# Fitting a nanobody to a DUF5615 domain-containing protein

This site on a bacterial DUF5615 domain-containing protein poses a mixed chemical problem. Positively charged arginines and lysines lie beside aromatic rings and an accessible stretch of strand backbone. A binder must cover the nonpolar surface while offering partners to the polar groups that it shields from water.

Target sequence: MIIADENIDHSLILSIRNLGIEVYSVYESNRGIRDETVIESSRNPPRVILTEDKDFGEWVFAHNVKGISVLFLRYHFKETEAMREVLINLLTERLAELVGCFTTITIQKIRTRRID

Starting nanobody sequence: EVQLVESGGGVVQPGGSLRLSCAASGFTFSEYAMEWVRQAPGKGPEWVSSIEADDDFILYADSVKGRFTISRDNSKNTLYLQMNSLRPEDTALYYCARGGEIDVRTGEISPEYSSQGTLVTVSS

Predicted structure:
Amino acid sequence: MIIADENIDHSLILSIRNLGIEVYSVYESNRGIRDETVIESSRNPPRVILTEDKDFGEWVFAHNVKGISVLFLRYHFKETEAMREVLINLLTERLAELVGCFTTITIQKIRTRRID
Amino acid sequence: EVQLVESGGGVVQPGGSLRLSCAASGFTFSEYAMEWVRQAPGKGPEWVSSIEADDDFILYADSVKGRFTISRDNSKNTLYLQMNSLRPEDTALYYCARGGEIDVRTGEISPEYSSQGTLVTVSS
Repeated sequence: MIIADENIDHSLILSIRNLGIEVYSVYESNRGIRDETVIESSRNPPRVILTEDKDFGEWVFAHNVKGISVLFLRYHFKETEAMREVLINLLTERLAELVGCFTTITIQKIRTRRID
Repeated sequence: EVQLVESGGGVVQPGGSLRLSCAASGFTFSEYAMEWVRQAPGKGPEWVSSIEADDDFILYADSVKGRFTISRDNSKNTLYLQMNSLRPEDTALYYCARGGEIDVRTGEISPEYSSQGTLVTVSS
């Protein structure tokens, strides 16, 4: 189960849903909510946060927020197709491994750090 | 063989400054994110700061933000931590680390490594 931050490209959300993964889209359901509310919405039910906003790194590392899972996408808009393929492959094979982690995803590398 | 060797620790008074260095070898330093971690006596590891490889994405723990500055010099394969306005609660063993990564194109996993550490003691 994924919660996608308001700025996530809709084509990525559609591609994830095509895998059979439920995606709660902040853009579709609750636009304009603050990061704190996204974090709380990721706890019950448990959802992996999908975001392009580096402020979630500050929540996890600087503010020591625990008990969440974050997929942080770093890519240029020209790389959207390449990012889609990386993300689909990762979620198809390794979604359970991303729980409790802060994962930074680029088109070249995936870096995972345990939050807990 | 990956090696990370820190230096620059020591004893300082509260309000003082130290600069830690971490010399890296055995890998292409410029391609990896690097971080500083500390462990106070009798406590678990505490992340301090991270710096990414290819852009200036830098993060700090709230406990050090505004007082510590992470930087890197890729021409010298060296990571730095400038520590200002030091407090007794900054007393810890400080070590640098290279986080683990997966290469998307090859699937190759680069494991994480960390250094042995340098002791920083802040006391009057």

Residues are numbered sequentially along each chain, without an antibody numbering scheme. All structures, and all verdicts on whether an edit helps or hinders binding, come from computation rather than measurement.

In the starting model, the binder's acidic E35, E52, D54, D55 and E101 meet the target's basic R74, K109, R111 and R113. Binder W47, F57 and L59 cover the surface around target F61 and F72. The binder's third hypervariable loop runs along the target backbone, with I102 and V104 hydrogen-bonded to target I110 and Q108, respectively. Each step edits the best nanobody so far, called the template, and is compared with it.

1. D55G, F57T and V104I are expected to reduce affinity greatly. In the template, D55 forms a salt bridge with target R74, F57 lies against target K54 and F72, and V104 nestles among target V86 and I107 through I110. The edits remove a charge, remove a ring and enlarge a well-surrounded side chain. No reliable complex emerges, so the damage cannot be apportioned. The starting design remains the template.

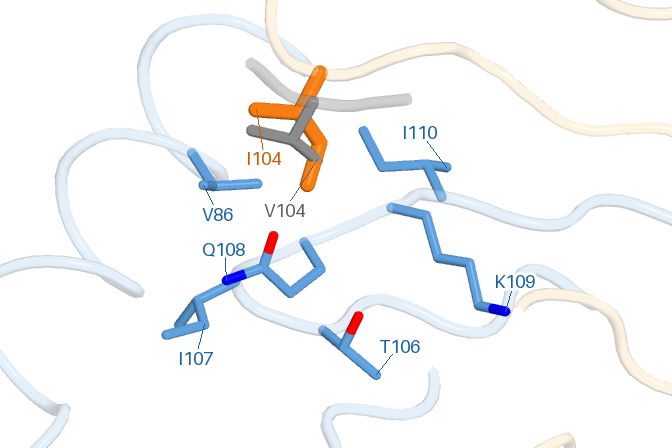
V104I is shown near target V86 and T106 through I110, with the old side chain gray, the new one orange and target residues blue. Throughout, dashed lines are the polar contacts of just the one model drawn; a bond that most other predictions lack is treated as absent in the text.

2. With E35D, E52N and I102V, predicted affinity decreases sharply, and the edits are dropped. Binder E35 normally pairs with target R113, and E52 with target R74 and R111, while I102 bonds through its backbone. The variant cannot be placed with confidence, but shortening one acid and neutralizing the other plausibly leaves the arginines poorly compensated.

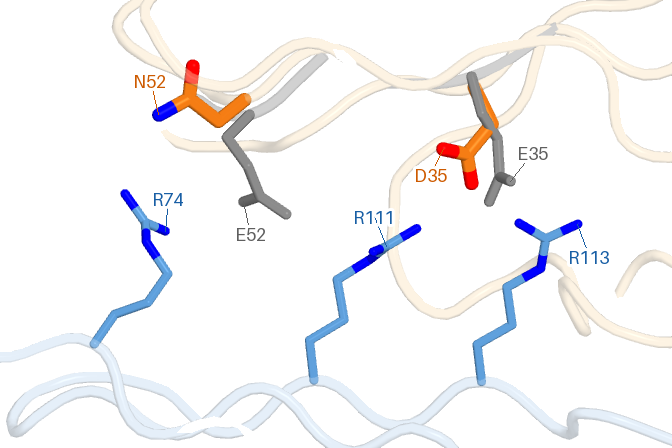
E52N and E35D are overlaid on the template's pose beside target R74, R111 and R113.

3. Y32F, F57W and G100N bring a predicted gain and enter the template. W57 retains contact with target K54 and F72, and its larger ring also reaches target G57 and F102. N100 hydrogen-bonds to the backbone of target T112, which glycine only grazed. F32 brushes target R111, where tyrosine had no lasting contact. Broader packing and the new hydrogen bond are both plausible contributors.

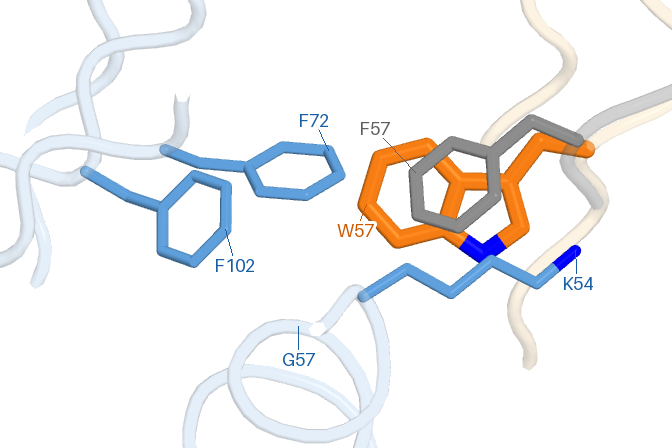
F57W is shown with target K54, G57, F72 and F102.

4. After A33V, W57S and L59N, predicted binding is much weaker, so the template stands. Binder A33 rests on target R111, and L59 covers target G57, E58 and F61, next to the surface under W57. Small polar replacements at 57 and 59 probably leave this patch uncovered, although there is no dependable model of the variant to confirm it.

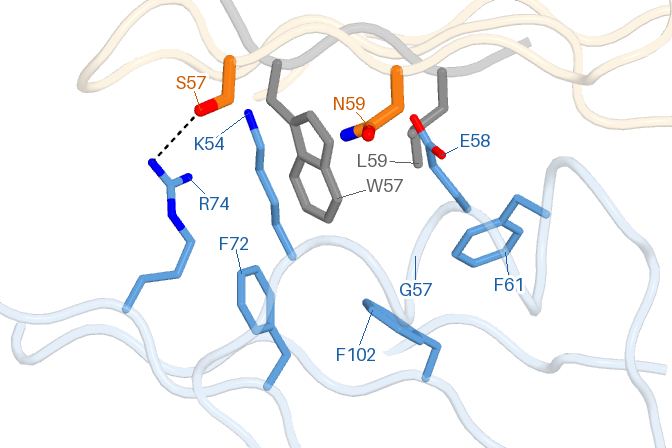
W57S and L59N appear with target K54, G57, E58, F61, F72 and F102.

5. D54E, I102Y and I109P produce a large predicted loss and are discarded. Binder D54 had paired with target R74 and I102 with the backbone of target I110, whereas binder I109 made no persistent contact. The new arrangement is uncertain. A longer acid, a bulky ring or a proline that reshapes the loop could each disturb the fit.

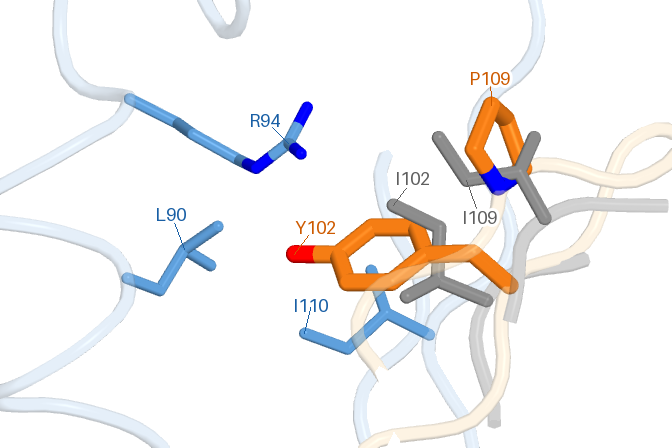
I102Y and I109P are drawn with target L90, R94 and I110.

6. N100P, I102Y and V104P are predicted to impair binding severely, leaving the template unchanged. The original residues hydrogen-bond to the target backbone at T112, I110 and Q108, respectively. Proline lacks a backbone NH and restricts the chain's shape, so it probably suits this extended pairing poorly. No trustworthy complex is available to test that inference.

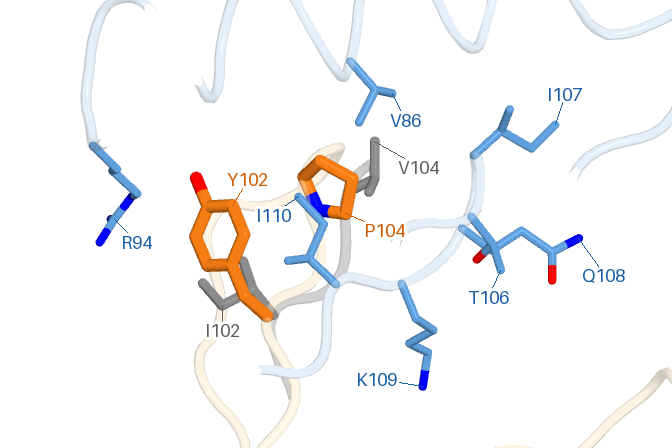
V104P and I102Y are shown near target V86, R94 and T106 through I110.

7. W57F, N100S and E101Q leave predicted affinity about the same. F57 gives up contact with target G57 and F102, and S100 loses the hydrogen bond to target T112. Q101 still lies against target K109 and R111, but trades its salt bridges for a hydrogen bond to R111, while binder D103 takes up a salt bridge with K109. Gains and losses may cancel here. The template is retained.

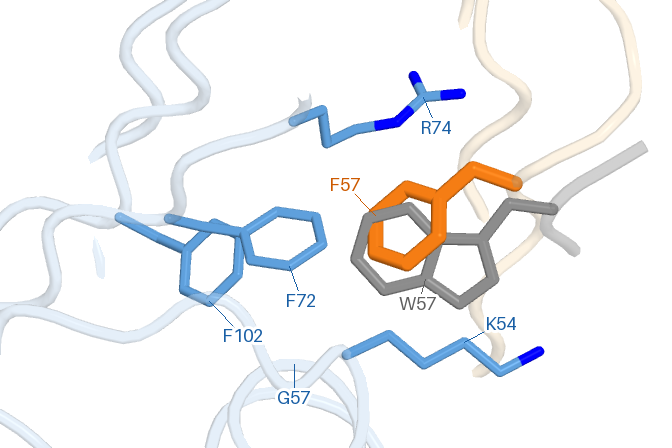
W57F appears beside target K54, G57, F72, R74 and F102.

8. For D54Q, I102Y and V104L, predicted affinity decreases steeply, and none is kept. Glutamine cannot reproduce the salt bridge from binder D54 to target R74. Leucine may fit poorly where V104 met target V86 and I110, and tyrosine adds bulk nearby. These remain conjectures because the variant has no well-defined placement.

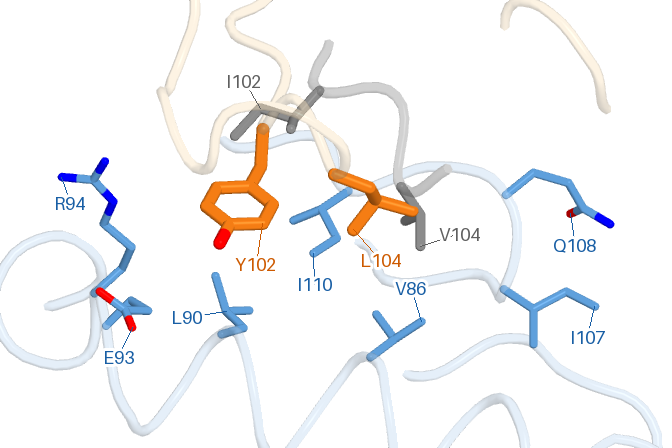
V104L and I102Y are shown with target V86, L90, R94, I107 and I110.

9. W57L, N100S and E108P are expected to reduce affinity substantially, and the template stays. The edits replace the broad ring on target F72 and F102, shorten the partner of target T112, and stiffen a binder position with no stable contact. No convincing complex results. Since S100 was tolerated in step 7, leucine or proline is the likelier cause, though the accompanying edits differ.

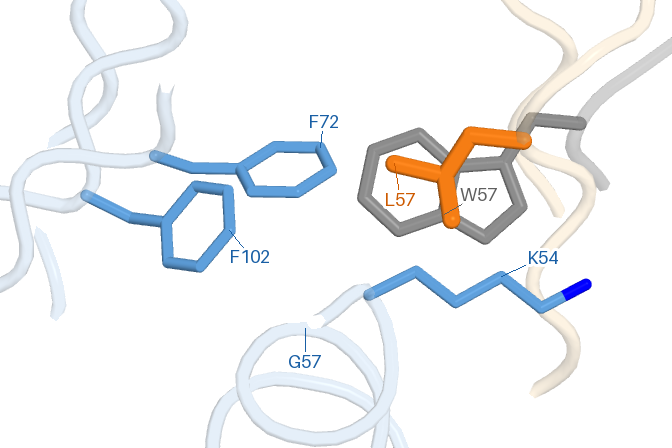
W57L is drawn beside target K54, G57, F72 and F102.

10. A33W, W57A and V104F make predicted binding far weaker and are set aside. Large rings replace the small side chains that sat against target R111 and V86, while the ring covering target F72 disappears. Crowding in some places and a gap in another would explain the loss, but the modelled placement is unreliable.

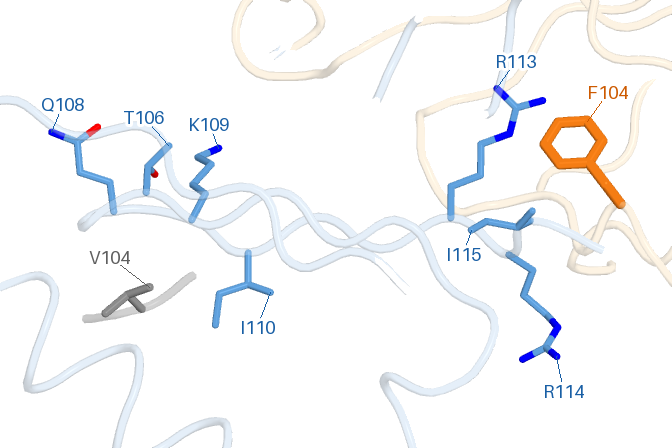
V104F is overlaid on the template's pose near target T106, Q108, K109, I110 and R113 through I115.

11. G99Q alone is predicted to improve binding and joins the template. Glycine had no sustained contact, whereas glutamine lies against target R111 and hydrogen-bonds to it. A hydrogen bond from binder S50 to target R113 is lost. The gain belongs to this single edit, probably because its amide is a suitable acceptor for arginine and its side chain fills unused space.

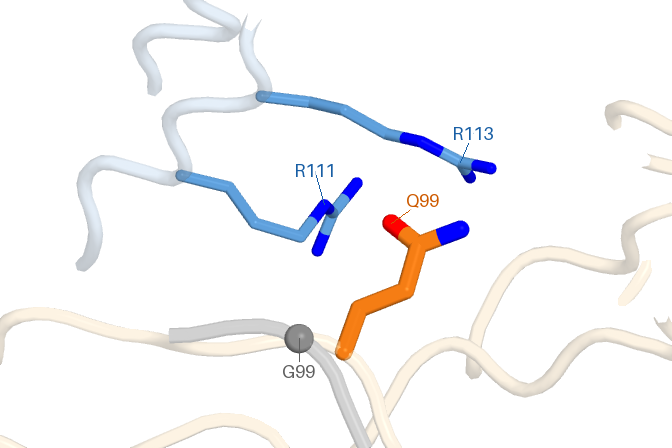
G99Q is shown with target R111 and R113.

12. With E101Q, I102T and R105K, predicted affinity increases, and all are carried forward. Q101 exchanges salt bridges with target K109 and R111 for a hydrogen bond to R111, while resting against both. T102 preserves the backbone bond to target I110, and binder position 105 still has no regular partner. Binder E31 gains a backbone hydrogen bond with R111 as Q99 loses its packing there. A neutral amide may be enough beside an arginine already paired with binder E52, but the contacts do not identify the source of the gain.

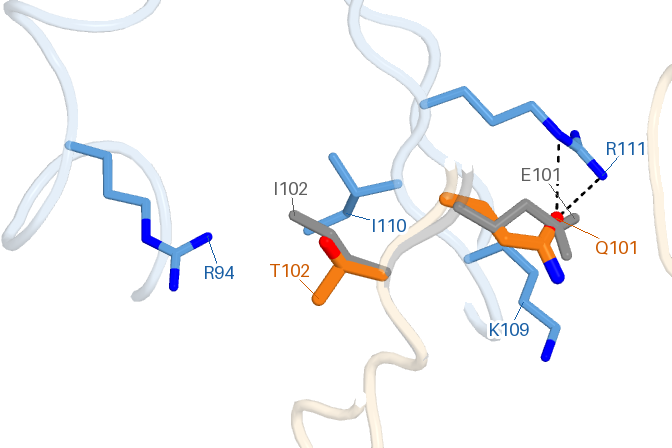
E101Q and I102T appear with target R94, K109, I110 and R111.

13. W57F, N100G and Q101E give a predicted loss, so the template holds. F57 touches target R74 but no longer reaches target G57 or F102, and G100 forfeits the hydrogen bond to target T112. E101 restores salt bridges with target K109 and R111, yet any benefit from them appears insufficient to offset the other changes.

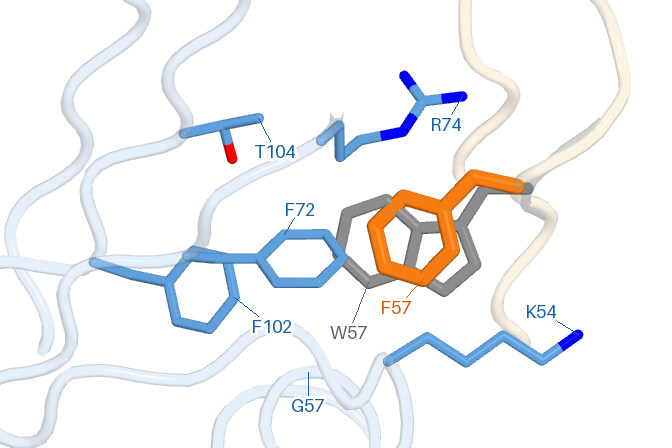
W57F is shown among target K54, G57, F72, R74, F102 and T104.

14. W57F, Q101E and T102I are predicted to impair binding greatly and are not adopted. The ring contacts shift as in step 13, the salt bridges return, and I102 keeps the backbone bond to target I110. The larger loss suggests that threonine at binder 102 matters more here than asparagine at 100. The contacts do not explain why.

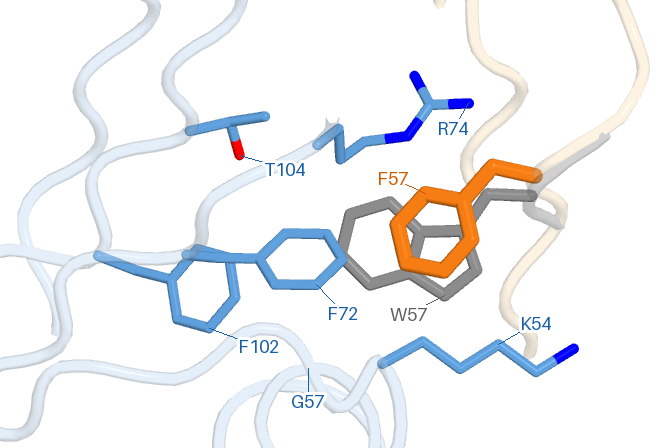
W57F is drawn with target K54, G57, F72, R74, F102 and T104.

15. Following E52D, N100Y and Q101V, predicted binding is much weaker, and the template is kept. D52 preserves salt bridges with target R74 and R111 but loses packing against R74. Y100 lies on target T112 and bonds to it backbone to backbone. V101 still touches target K109 and R111, but the hydrogen bonds to R111 from binder positions 101 and 31 vanish. Poorer polar pairing around that arginine may outweigh the contacts that binder E35 and D62 gain with target R113 and A62.

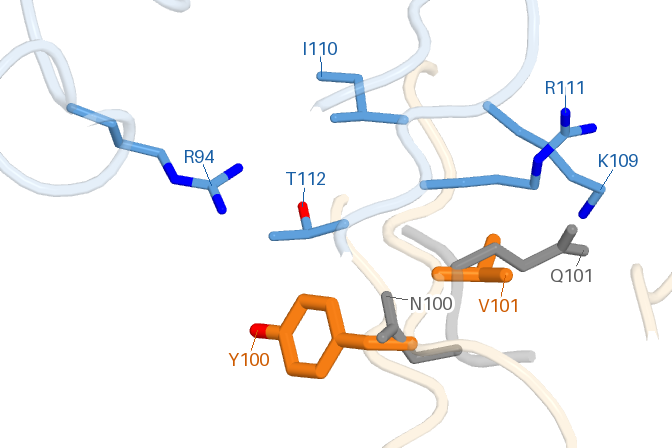
Q101V and N100Y are shown near target R94 and K109 through T112.

16. D54W, I58Y and N100D are expected to reduce affinity and are left out. W54 finds new packing on target T106, K109 and R111, but gives up the salt bridge to target R74, and binder E52 also disengages from R74. D100 loses the hydrogen bond to target T112, perhaps because aspartate lacks asparagine's donor group. Binder position 58 still makes no firm contact, and Q99 regains packing on R111. The added surface apparently cannot repay the lost polar interactions.

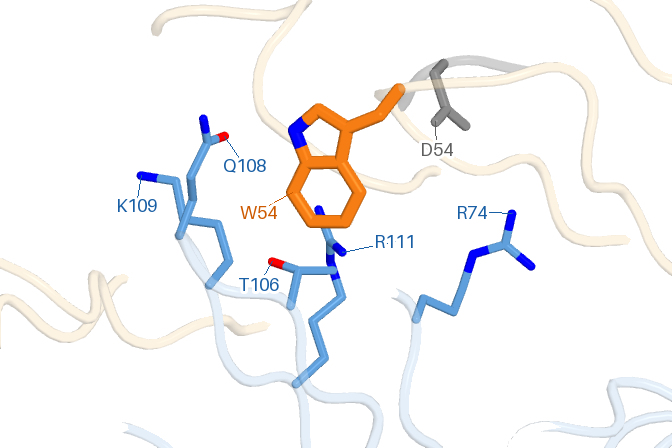
D54W appears with target R74, T106, Q108, K109 and R111.

17. T102Y, D103S and V104A cause a large predicted loss, and the template remains. Y102 adds packing on target R94 and I110 and a hydrogen bond to R94, while S103, like aspartate, only skims target Q108. The backbone bonds survive, but A104 loses valine's packing on target I107, K109 and I110. An underfilled hollow is a plausible cause. Tyrosine may also contribute, since every variant carrying Y102 has much weaker predicted binding.

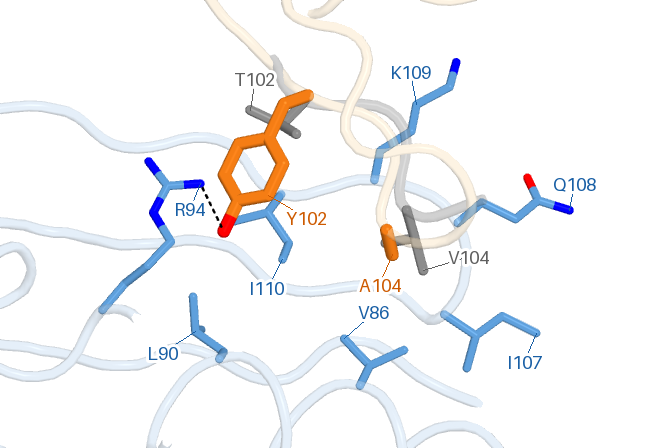
V104A and T102Y are shown with target V86, L90, R94 and I107 through I110.

The best design is the template established in step 12, carrying Y32F, F57W, G99Q, G100N, E101Q, I102T and R105K. Its predicted binding is far stronger than that of the starting nanobody, and its interface is modelled with moderate confidence.

Final nanobody sequence: EVQLVESGGGVVQPGGSLRLSCAASGFTFSEFAMEWVRQAPGKGPEWVSSIEADDDWILYADSVKGRFTISRDNSKNTLYLQMNSLRPEDTALYYCARQNQTDVKTGEISPEYSSQGTLVTVSS

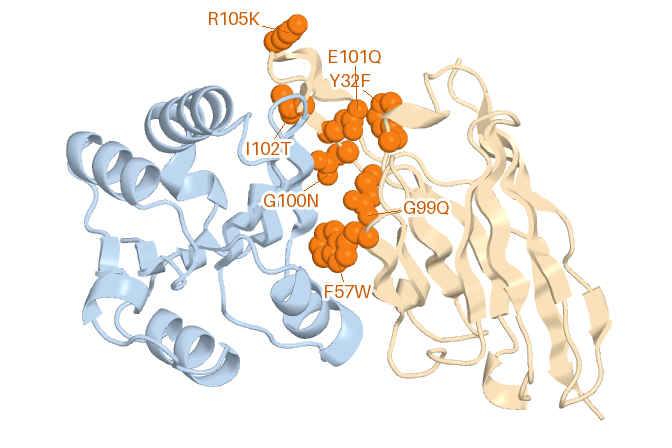
The final complex shows the target in pale blue and the binder in pale orange, with side chains that differ from the start as orange spheres.

Against this target, the predictions favor acids facing the arginines: binder E35 at target R113, E52 at R74 and R111, and D54 and D56 at R74. They favor a broad aromatic side chain, tryptophan, at binder 57 over target F72 and F102, with binder W47 and L59 covering the neighboring helix. Along the target strand, they favor neutral polar residues in the binder loop, namely Q99, N100, Q101 and T102, followed by a compact valine at 104, with the backbone bonds to target I110 and Q108 intact.

The predictions disfavor removing the acids near target R74, placing small or nonaromatic residues at binder 57, putting tyrosine at 102, changing the size of V104 or enlarging A33, and introducing proline into the binding loop. Only G99Q was tested alone, so the other preferences are inferences from combined edits and modelled contacts.